Fitting an antibody to a hydrophobic patch with acidic neighbours

How do you cover a greasy patch of protein when acidic side chains sit right beside it? Nonpolar groups gain from leaving water, while carboxylates need a polar partner in exchange. That is the problem posed by our target, a PEP-utilising enzyme mobile domain-containing protein from Actinomycetes. Every structure and binding effect here is computed, not measured.

Here is the target: MNQSNDALPRAGAPDHRVRVLLSPDFDAVEPDEILVAPTTDPSWSSVMFISAALVVDIGSALSHAAVLARELGLPCVVNTRSGTRDLRTGDLVRVDGDAGTVTVLQRA

And here is the starting antibody Fv: VH: EVQLVQSGAEVKKPGSSVKVSCKASGGIFRTQLISWVRQAPGQGLEWMGGIWPVLGLLNYAQKFQGRVTITADESTSTAYMELSSLRSEDTAVYYCARLGARGPSIIDSWGQGTLVTVSS VL: NFMLTQPHSVSESPGKTVTISCTRSSGSSSFKLLYWYQQRPGSAPTTVIYRGSKRPSGVPDRFSGSIDSSSNSASLTISGLKTEDEADYYCQSLDGEILYSVFGGGTKLTVL

Predicted complex (target, then binder):
């Protein structure tokens, strides 16, 4: 279980559960989950629209994931390399797109 | 602060076309999901189609496929809906509605509606 | 490719609670982007619930929404009914793509 230095939820802060997807399965997601994926392309657009944040293993500031997330105002962490293996569906996390961090608050 | 302002009422003859505009203010236009919805007198809301400019995505309800054209002009922050081959059954109030993109200023809003009357 | 079914009308007395259902005929296992709209005569609709259960700013907390995935349905509940709540109510949902949308047939709420 990972620890955040100072990014713990404050009273009344929303909780976000992880959804690990290896392909863009709109039926498998619920609104306001943290989408954790290997990479994204335009076929992921509907899944991204309902997500609270995006975490991808592969990508850069110019990747589809980063560009579309920026346009949508969606917090995004790219290039985690192993996010899809290190995170589990149901984990409670906080994503800081500016700091590039994903903090596990509670393991599933 | 965020408003959708539609063009004024129109009276049209059968067989003609109508083009309704929907000017968005507030937010970043290209990220907004703009839908067109109509309501015939005494009837419910009926979805016609929608546009998401950021990805250039369009979709139309099957009932209107071939008669409806939805476009957007990002330079004027305006969406358009054109319905052709008008019939009396197309008499309705036409609304644009916005589903906000993700982010701190997610705003769901409706235009004021545009009455289109089709009569001979 | 689905339909949303609402009761044609519901009625209840001031101060009481009413629930309006929205049932999906077929499709995916759960609603994704579910909205409830209130429409008073002569006015454009306004949003009272978005994303299943969330209230926009300015909507009283006596309005609540819920989704029951096991019955493929959603509900709008209005407690402490006021005469000003008398209106038509519509549910709207998306299926498969964020641009494709379906409206329910609408429910006329009468407060007697």
């Amino acid at each position: 279980m990972n620890q955040s230095n100072d990014a713990l939820p404050r009273a009344g802060a929303p909780d976000h559960r992880v959804r690990v997807l290896l392909s863009p399965d709109f039926d498998a997601v619920e609104p306001d989950e943290i989408l954790v994926a290997p990479t994204t392309d335009p076929s992921w657009s509907s899944v991204m629209f309902i997500s609270a944040a995006l975490v991808v293993d592969i990508g850069s500031a110019l990747s589809h994931a980063a560009v579309l997330a920026r346009e949508l105002g969606l917090p995004c962490v790219v290039n985690t390399r192993s996010g899809t293996r290190d995170l589990r569906t149901g984990d409670l996390v906080r994503v800081d797109g500016d700091a590039g961090t994903v903090t596990v608050l509670q393991r599933a | 602060e965020v408003q959708l302002v539609q063009s004024g009422a129109e009276v049209k003859k059968p067989g003609s076309s109508v083009k309704v505009s929907c000017k968005a203010s507030g937010g970043i236009f290209r990220t907004q999901l703009i839908s067109w919805v109509r309501q015939a007198p005494g009837q419910g809301l009926e979805w016609m189609g929608g546009i998401w400019p950021v990805l250039g995505l369009l979709n139309y309800a099957q009932k209107f496929q071939g008669r409806v054209t939805i476009t957007a002009d990002e330079s004027t922050s305006t969406a358009y809906m054109e319905l052709s081959s008008l019939r009396s059954e197309d008499t309705a109030v036409y609304y644009c509605a916005r589903l906000g993109a993700r982010g701190p200023s997610i705003i769901d809003s409706w235009g004021q509606g545009t009455l289109v009357t089709v009569s001979s | 490719n689905f339909m949303l079914t609402q009761p044609h009308s519901v009625s209840e007395s001031p101060g009481k609670t009413v629930t309006i259902s929205c049932t999906r005929s077929s499709g995916s296992s759960s609603f994704k982007l579910l909205y409830w709209y209130q429409q008073r005569p002569g006015s454009a609709p306004t949003t009272v619930i978005y994303r299943g259960s969330k209230r926009p700013s300015g909507v009283p907390d006596r309005f609540s929404g819920s989704i029951d995935s096991s019955s493929n349905s959603a509900s709008l509940t209005i407690s402490g009914l006021k005469t000003e709540d008398e209106a038509d109510y519509y549910c709207q949902s998306l299926d498969g793509e964020i641009l494709y949308s379906v409206f329910g047939g609408g429910t006329k709420l009468t407060v007697l």

Numbering runs sequentially along each chain. I label binder residues VH or VL, and residues without a label belong to the target.

At the start, hydrophobic side chains from both antibody chains gather around Phe49, on a target helix. VH Arg30 forms a salt bridge with Glu71, while VL Arg51 and VL Lys54 pair with Asp32. We compare each candidate with the baseline, the best design so far.

We begin with VH W52L in CDR-H2 and VL G96I in CDR-L3. Their predicted effect on binding is strongly positive. The leucine keeps the tryptophan's contact with Phe49 but gives up Leu72. Where glycine only grazes the target, isoleucine rests against Phe26 and Phe49, plausibly burying more aromatic surface. We cannot divide the credit, and both changes enter the baseline.

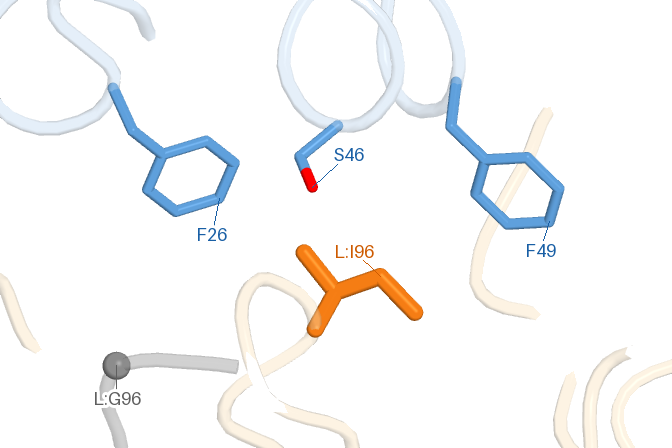
VL G96I near Phe26, Ser46 and Phe49, with the old binder overlaid on the new pose, the old side chain gray, the new one orange and target residues blue. Only one of the repeated predictions is pictured each time, with dashes for its possible hydrogen bonds; some don't hold up in repeat predictions, and the text doesn't count them.

Next is VL R51Y in CDR-L2, whose computed effect is about neutral. The salt bridge with Asp32 gives way to tyrosine packing against Pro31 and Asp32, apparently an even trade. We keep the arginine.

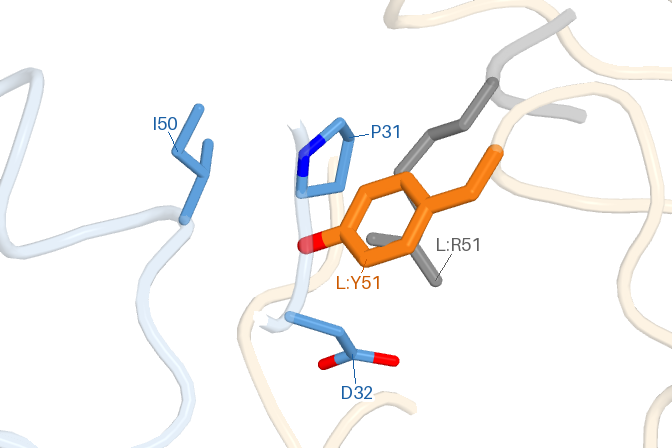
VL R51Y beside Pro31, Asp32 and Ile50.

The VH T31R candidate, changed in CDR-H1, is predicted to bind better. Like threonine, arginine touches Leu72, but it also hydrogen-bonds to the backbone of Arg70 and Glu71. Carbonyls near the end of a helix often lack partners, which may be why a long, positive donor suits this spot. This becomes the baseline.

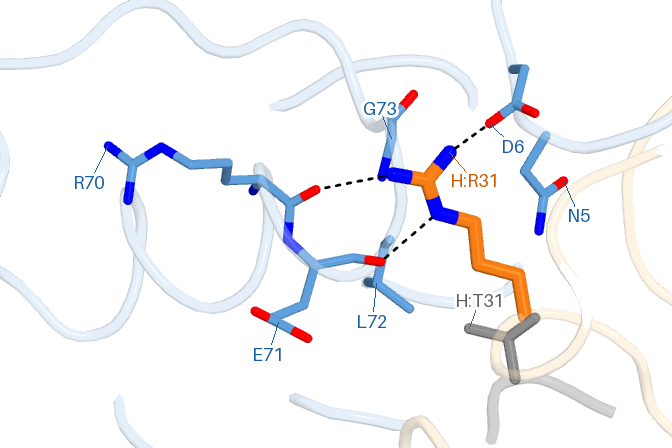
VH T31R with the target stretch from Arg70 to Gly73.

With VH R31E and VH V54I, the binder likely ranks far below the baseline. Glutamate loses both backbone hydrogen bonds and the pose shifts, while isoleucine meets Glu71 and Leu72 just as valine does. I suspect repulsion near Glu71, though the pair does not isolate it. Neither change stays.

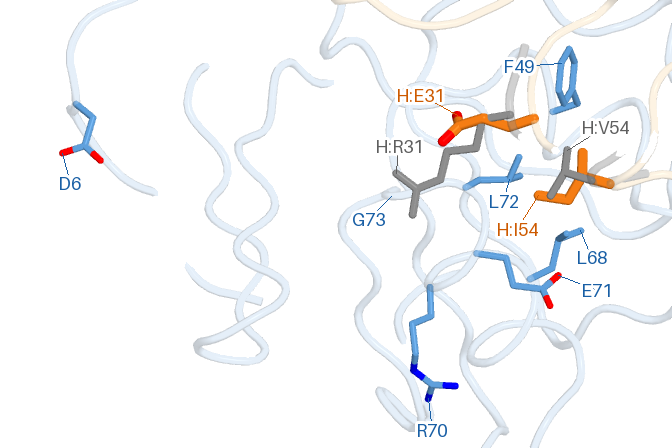
VH R31E and VH V54I around Arg70, Glu71 and Leu72.

VL E97D, in CDR-L3, is expected to make the binder less potent. The shorter aspartate still touches Phe26 and even adds a hydrogen bond to Ser46, so the contacts do not explain the loss. Glutamate stays.

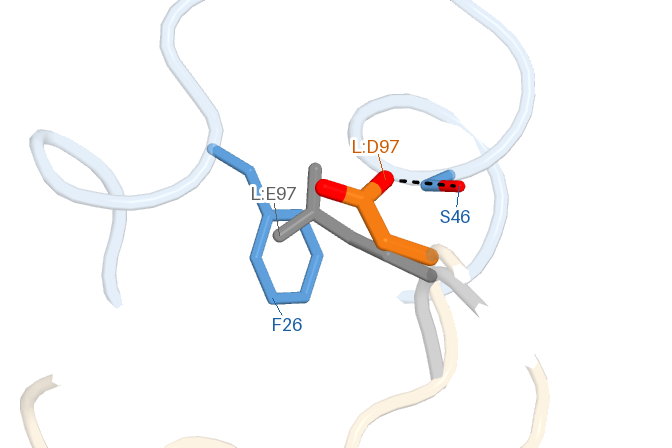
VL E97D next to Phe26 and Ser46.

For VH A101T with VH S109Y, both in CDR-H3, the modelled interface is about as good as the baseline's. Threonine lies against Phe49 as alanine does, and neither serine nor tyrosine steadily reaches the target. Nearby hydrogen bonds rearrange without evident benefit, and the baseline stands.

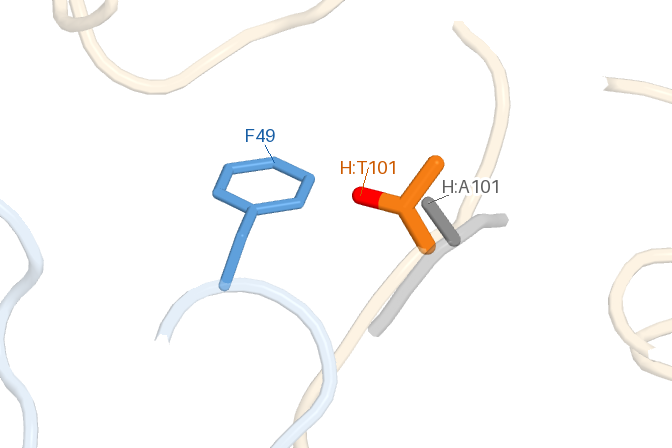
VH A101T beside Phe49.

Now take VH I28V in CDR-H1. Its predicted effect on binding is essentially neutral. Isoleucine only brushes Asp6 and valine has no lasting contact, so there is probably little at stake. We retain isoleucine.

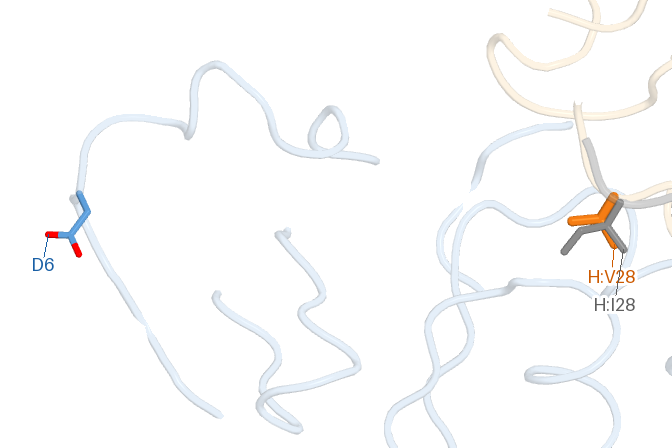
VH I28V with the target's Asp6.

The computed effect of VL L33F, in CDR-L1, is favorable. Leucine hardly reaches Pro31 and Ile50, whereas phenylalanine settles against both, suggesting that the larger ring fills spare room. Elsewhere, VH Gly103 gains a backbone hydrogen bond to Asp32, and VH Ala101 leaves Phe49. We carry this change forward.

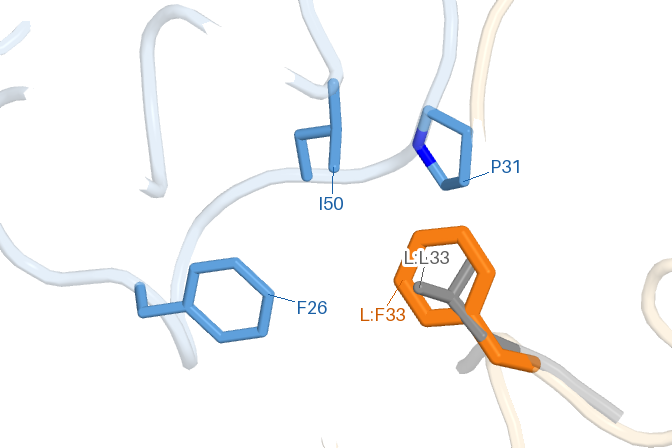
VL L33F among Phe26, Pro31 and Ile50.

The candidate combining R31N, L52G, V54W and G103D, all in VH, is predicted to bind far worse. Tryptophan extends valine's reach to Ser45, Phe49 and Leu68 and hydrogen-bonds to Glu71. But glycine abandons Phe49, asparagine swaps arginine's backbone partners for Leu72, and VH Asp103 loses the bond to Asp32, perhaps through charge repulsion. Those losses may outweigh the added packing, and we keep none of these changes.

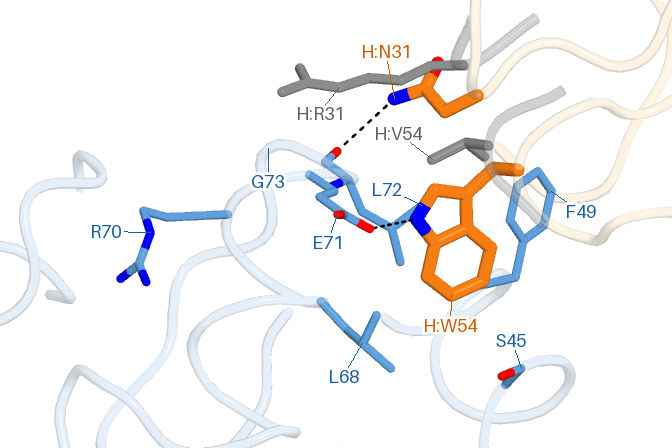
VH V54W and VH R31N with Ser45, Phe49, Leu68, Glu71 and Leu72.

With VH L33I, VH G103R, VH P104G and VL I96L, the binder is predicted to rank above the baseline. VH Ile33 reaches Phe49, where the baseline's leucine has no steady contact. VH Arg103 keeps the backbone bond to Asp32 and adds packing against His16 and Asp32, putting positive charge near an acid. The glycine drops proline's faint touch on Asp32, and VL Leu96 still covers Phe26 and Phe49. No single change can claim the gain, and all four join the baseline.

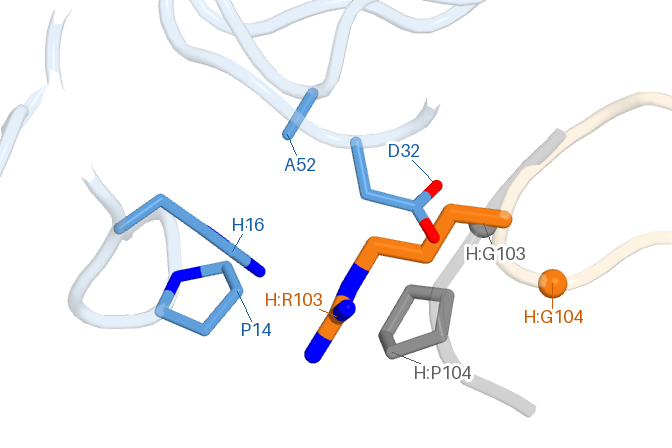
VH G103R and VH P104G near His16 and Asp32.

Together, VH R30Q, VH L52D, VH A101T and VL K32Y are expected to make the binder far less potent. No reliable pose emerges, so we can only reason from the old contacts. The changes remove the charge paired with Glu71, put an acid where leucine meets Phe49, and replace a lysine bonded to the backbone of Phe26 and Val29. Any of these could hurt, and the baseline is unchanged.

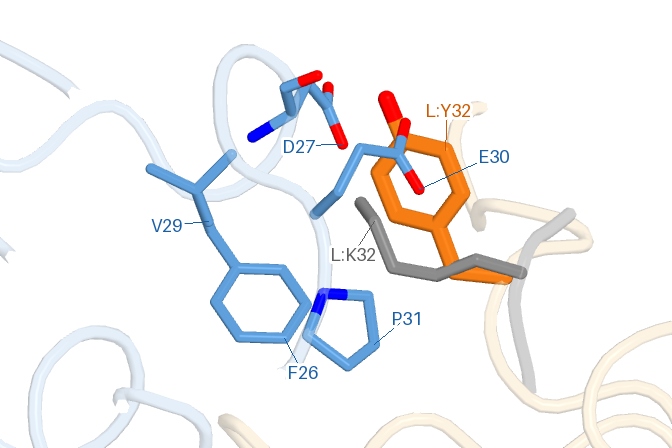
VL K32Y overlaid on the earlier design's pose, near Phe26, Val29 and Pro31.

For VH R31L with VL L96N, the modelled interface is much worse than the baseline's. Leucine keeps the Leu72 contact, but its side chain cannot hydrogen-bond to Glu71. The polar asparagine loses the packing against Phe26 and Phe49. The pose shifts and the VH Arg30 salt bridge breaks. Either change could be responsible, and we drop both.

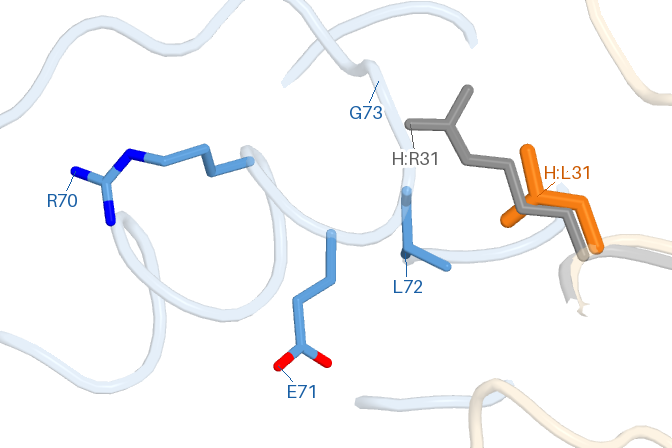
VH R31L beside Arg70, Glu71 and Leu72.

Consider VH R30S, VH R31G, VH A101R and VL E97L. Their predicted effect is strongly negative. Unlike alanine, VH Arg101 bonds to the backbone of Phe49, Ser51 and Leu72, and VL Leu97 keeps Phe26 while removing a negative charge near Asp27. However, serine and glycine lose the arginines' bonds to Glu71, the pose moves, and VH Val54 and VH Leu55 come off Phe49. The new bonds apparently cannot compensate, so the baseline holds.

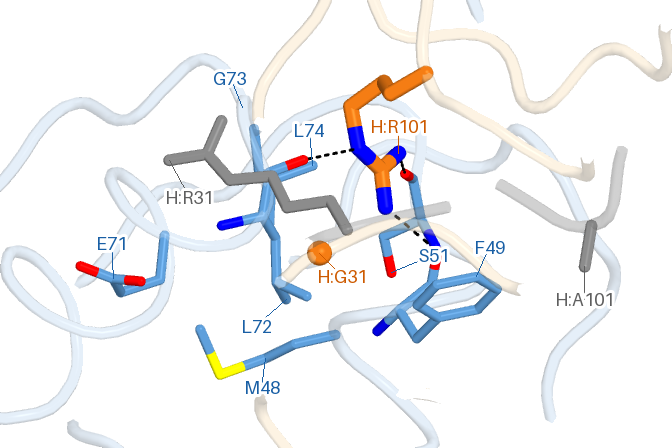
VH A101R and VH R31G near Phe49, Ser51, Glu71 and Leu72, with the old binder overlaid on the new pose.

The computed effect of VH L52F is highly detrimental. Both side chains contact Phe49, but with phenylalanine present, VH Val54 no longer does. Crowding by the ring is plausible, although the contacts hardly account for so large a drop. Leucine stays.

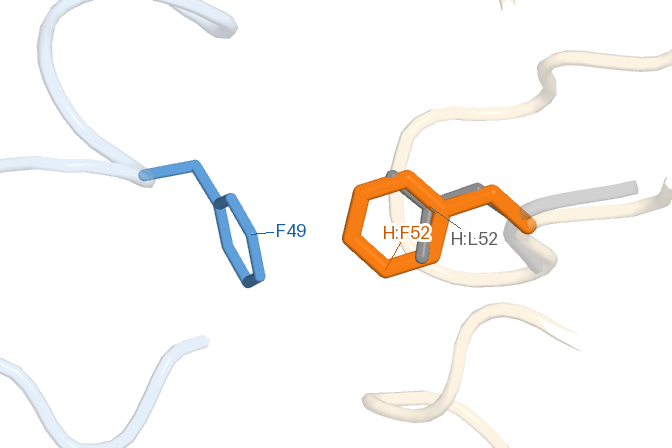
VH L52F next to Phe49.

The VL R51Q candidate is predicted to bind much like the baseline. Glutamine loses the Asp32 salt bridge and only skims Pro31, but VL Lys54 takes over that bridge, which may cushion the loss. We keep the arginine.

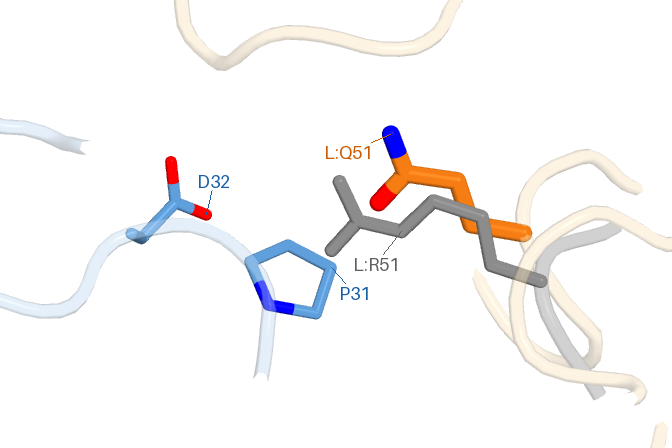
VL R51Q near Pro31 and Asp32.

The best design overall therefore carries T31R, L33I, W52L, G103R and P104G in VH, with L33F and G96L in VL. It has a confidently modelled interface and is predicted to bind far better than the start.

Here is its sequence: VH: EVQLVQSGAEVKKPGSSVKVSCKASGGIFRRQIISWVRQAPGQGLEWMGGILPVLGLLNYAQKFQGRVTITADESTSTAYMELSSLRSEDTAVYYCARLGARRGSIIDSWGQGTLVTVSS VL: NFMLTQPHSVSESPGKTVTISCTRSSGSSSFKFLYWYQQRPGSAPTTVIYRGSKRPSGVPDRFSGSIDSSSNSASLTISGLKTEDEADYYCQSLDLEILYSVFGGGTKLTVL

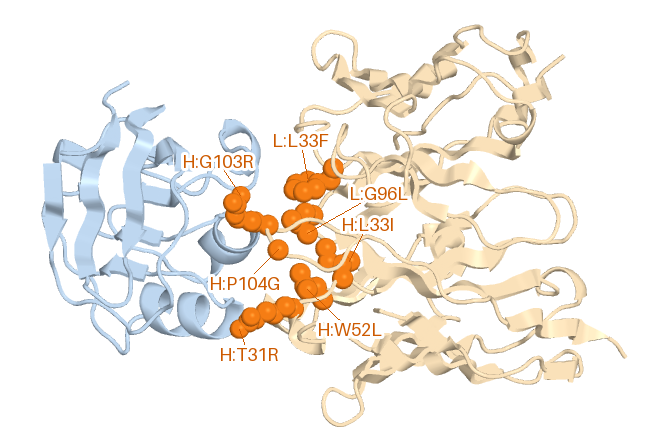
The whole final complex, with the target pale blue, the binder pale orange and side chains that differ from the start as orange spheres.

So what does this target want? The predictions favor aliphatic side chains around Phe49: isoleucine at VH 33, valine at VH 54, and leucine at VH 52, VH 55 and VL 96. They favor a phenylalanine at VL 33, against Phe26, Pro31 and Ile50.

Around that core, the preferred design uses long, positive side chains. VH Arg30 pairs with Glu71, VH Arg103 lies against Asp32, and VH Arg31, VH Arg102 and VL Lys32 hydrogen-bond to target backbone. Of these, only VH Arg31 is tested on its own. VL 51 and VH 28 tolerate the replacements we see.

The predictions argue against phenylalanine at VH 52 and aspartate at VL 97. They also disfavor combinations that strip the CDR-H1 arginines or put polar groups in place of the leucines facing Phe49, even when new contacts appear elsewhere.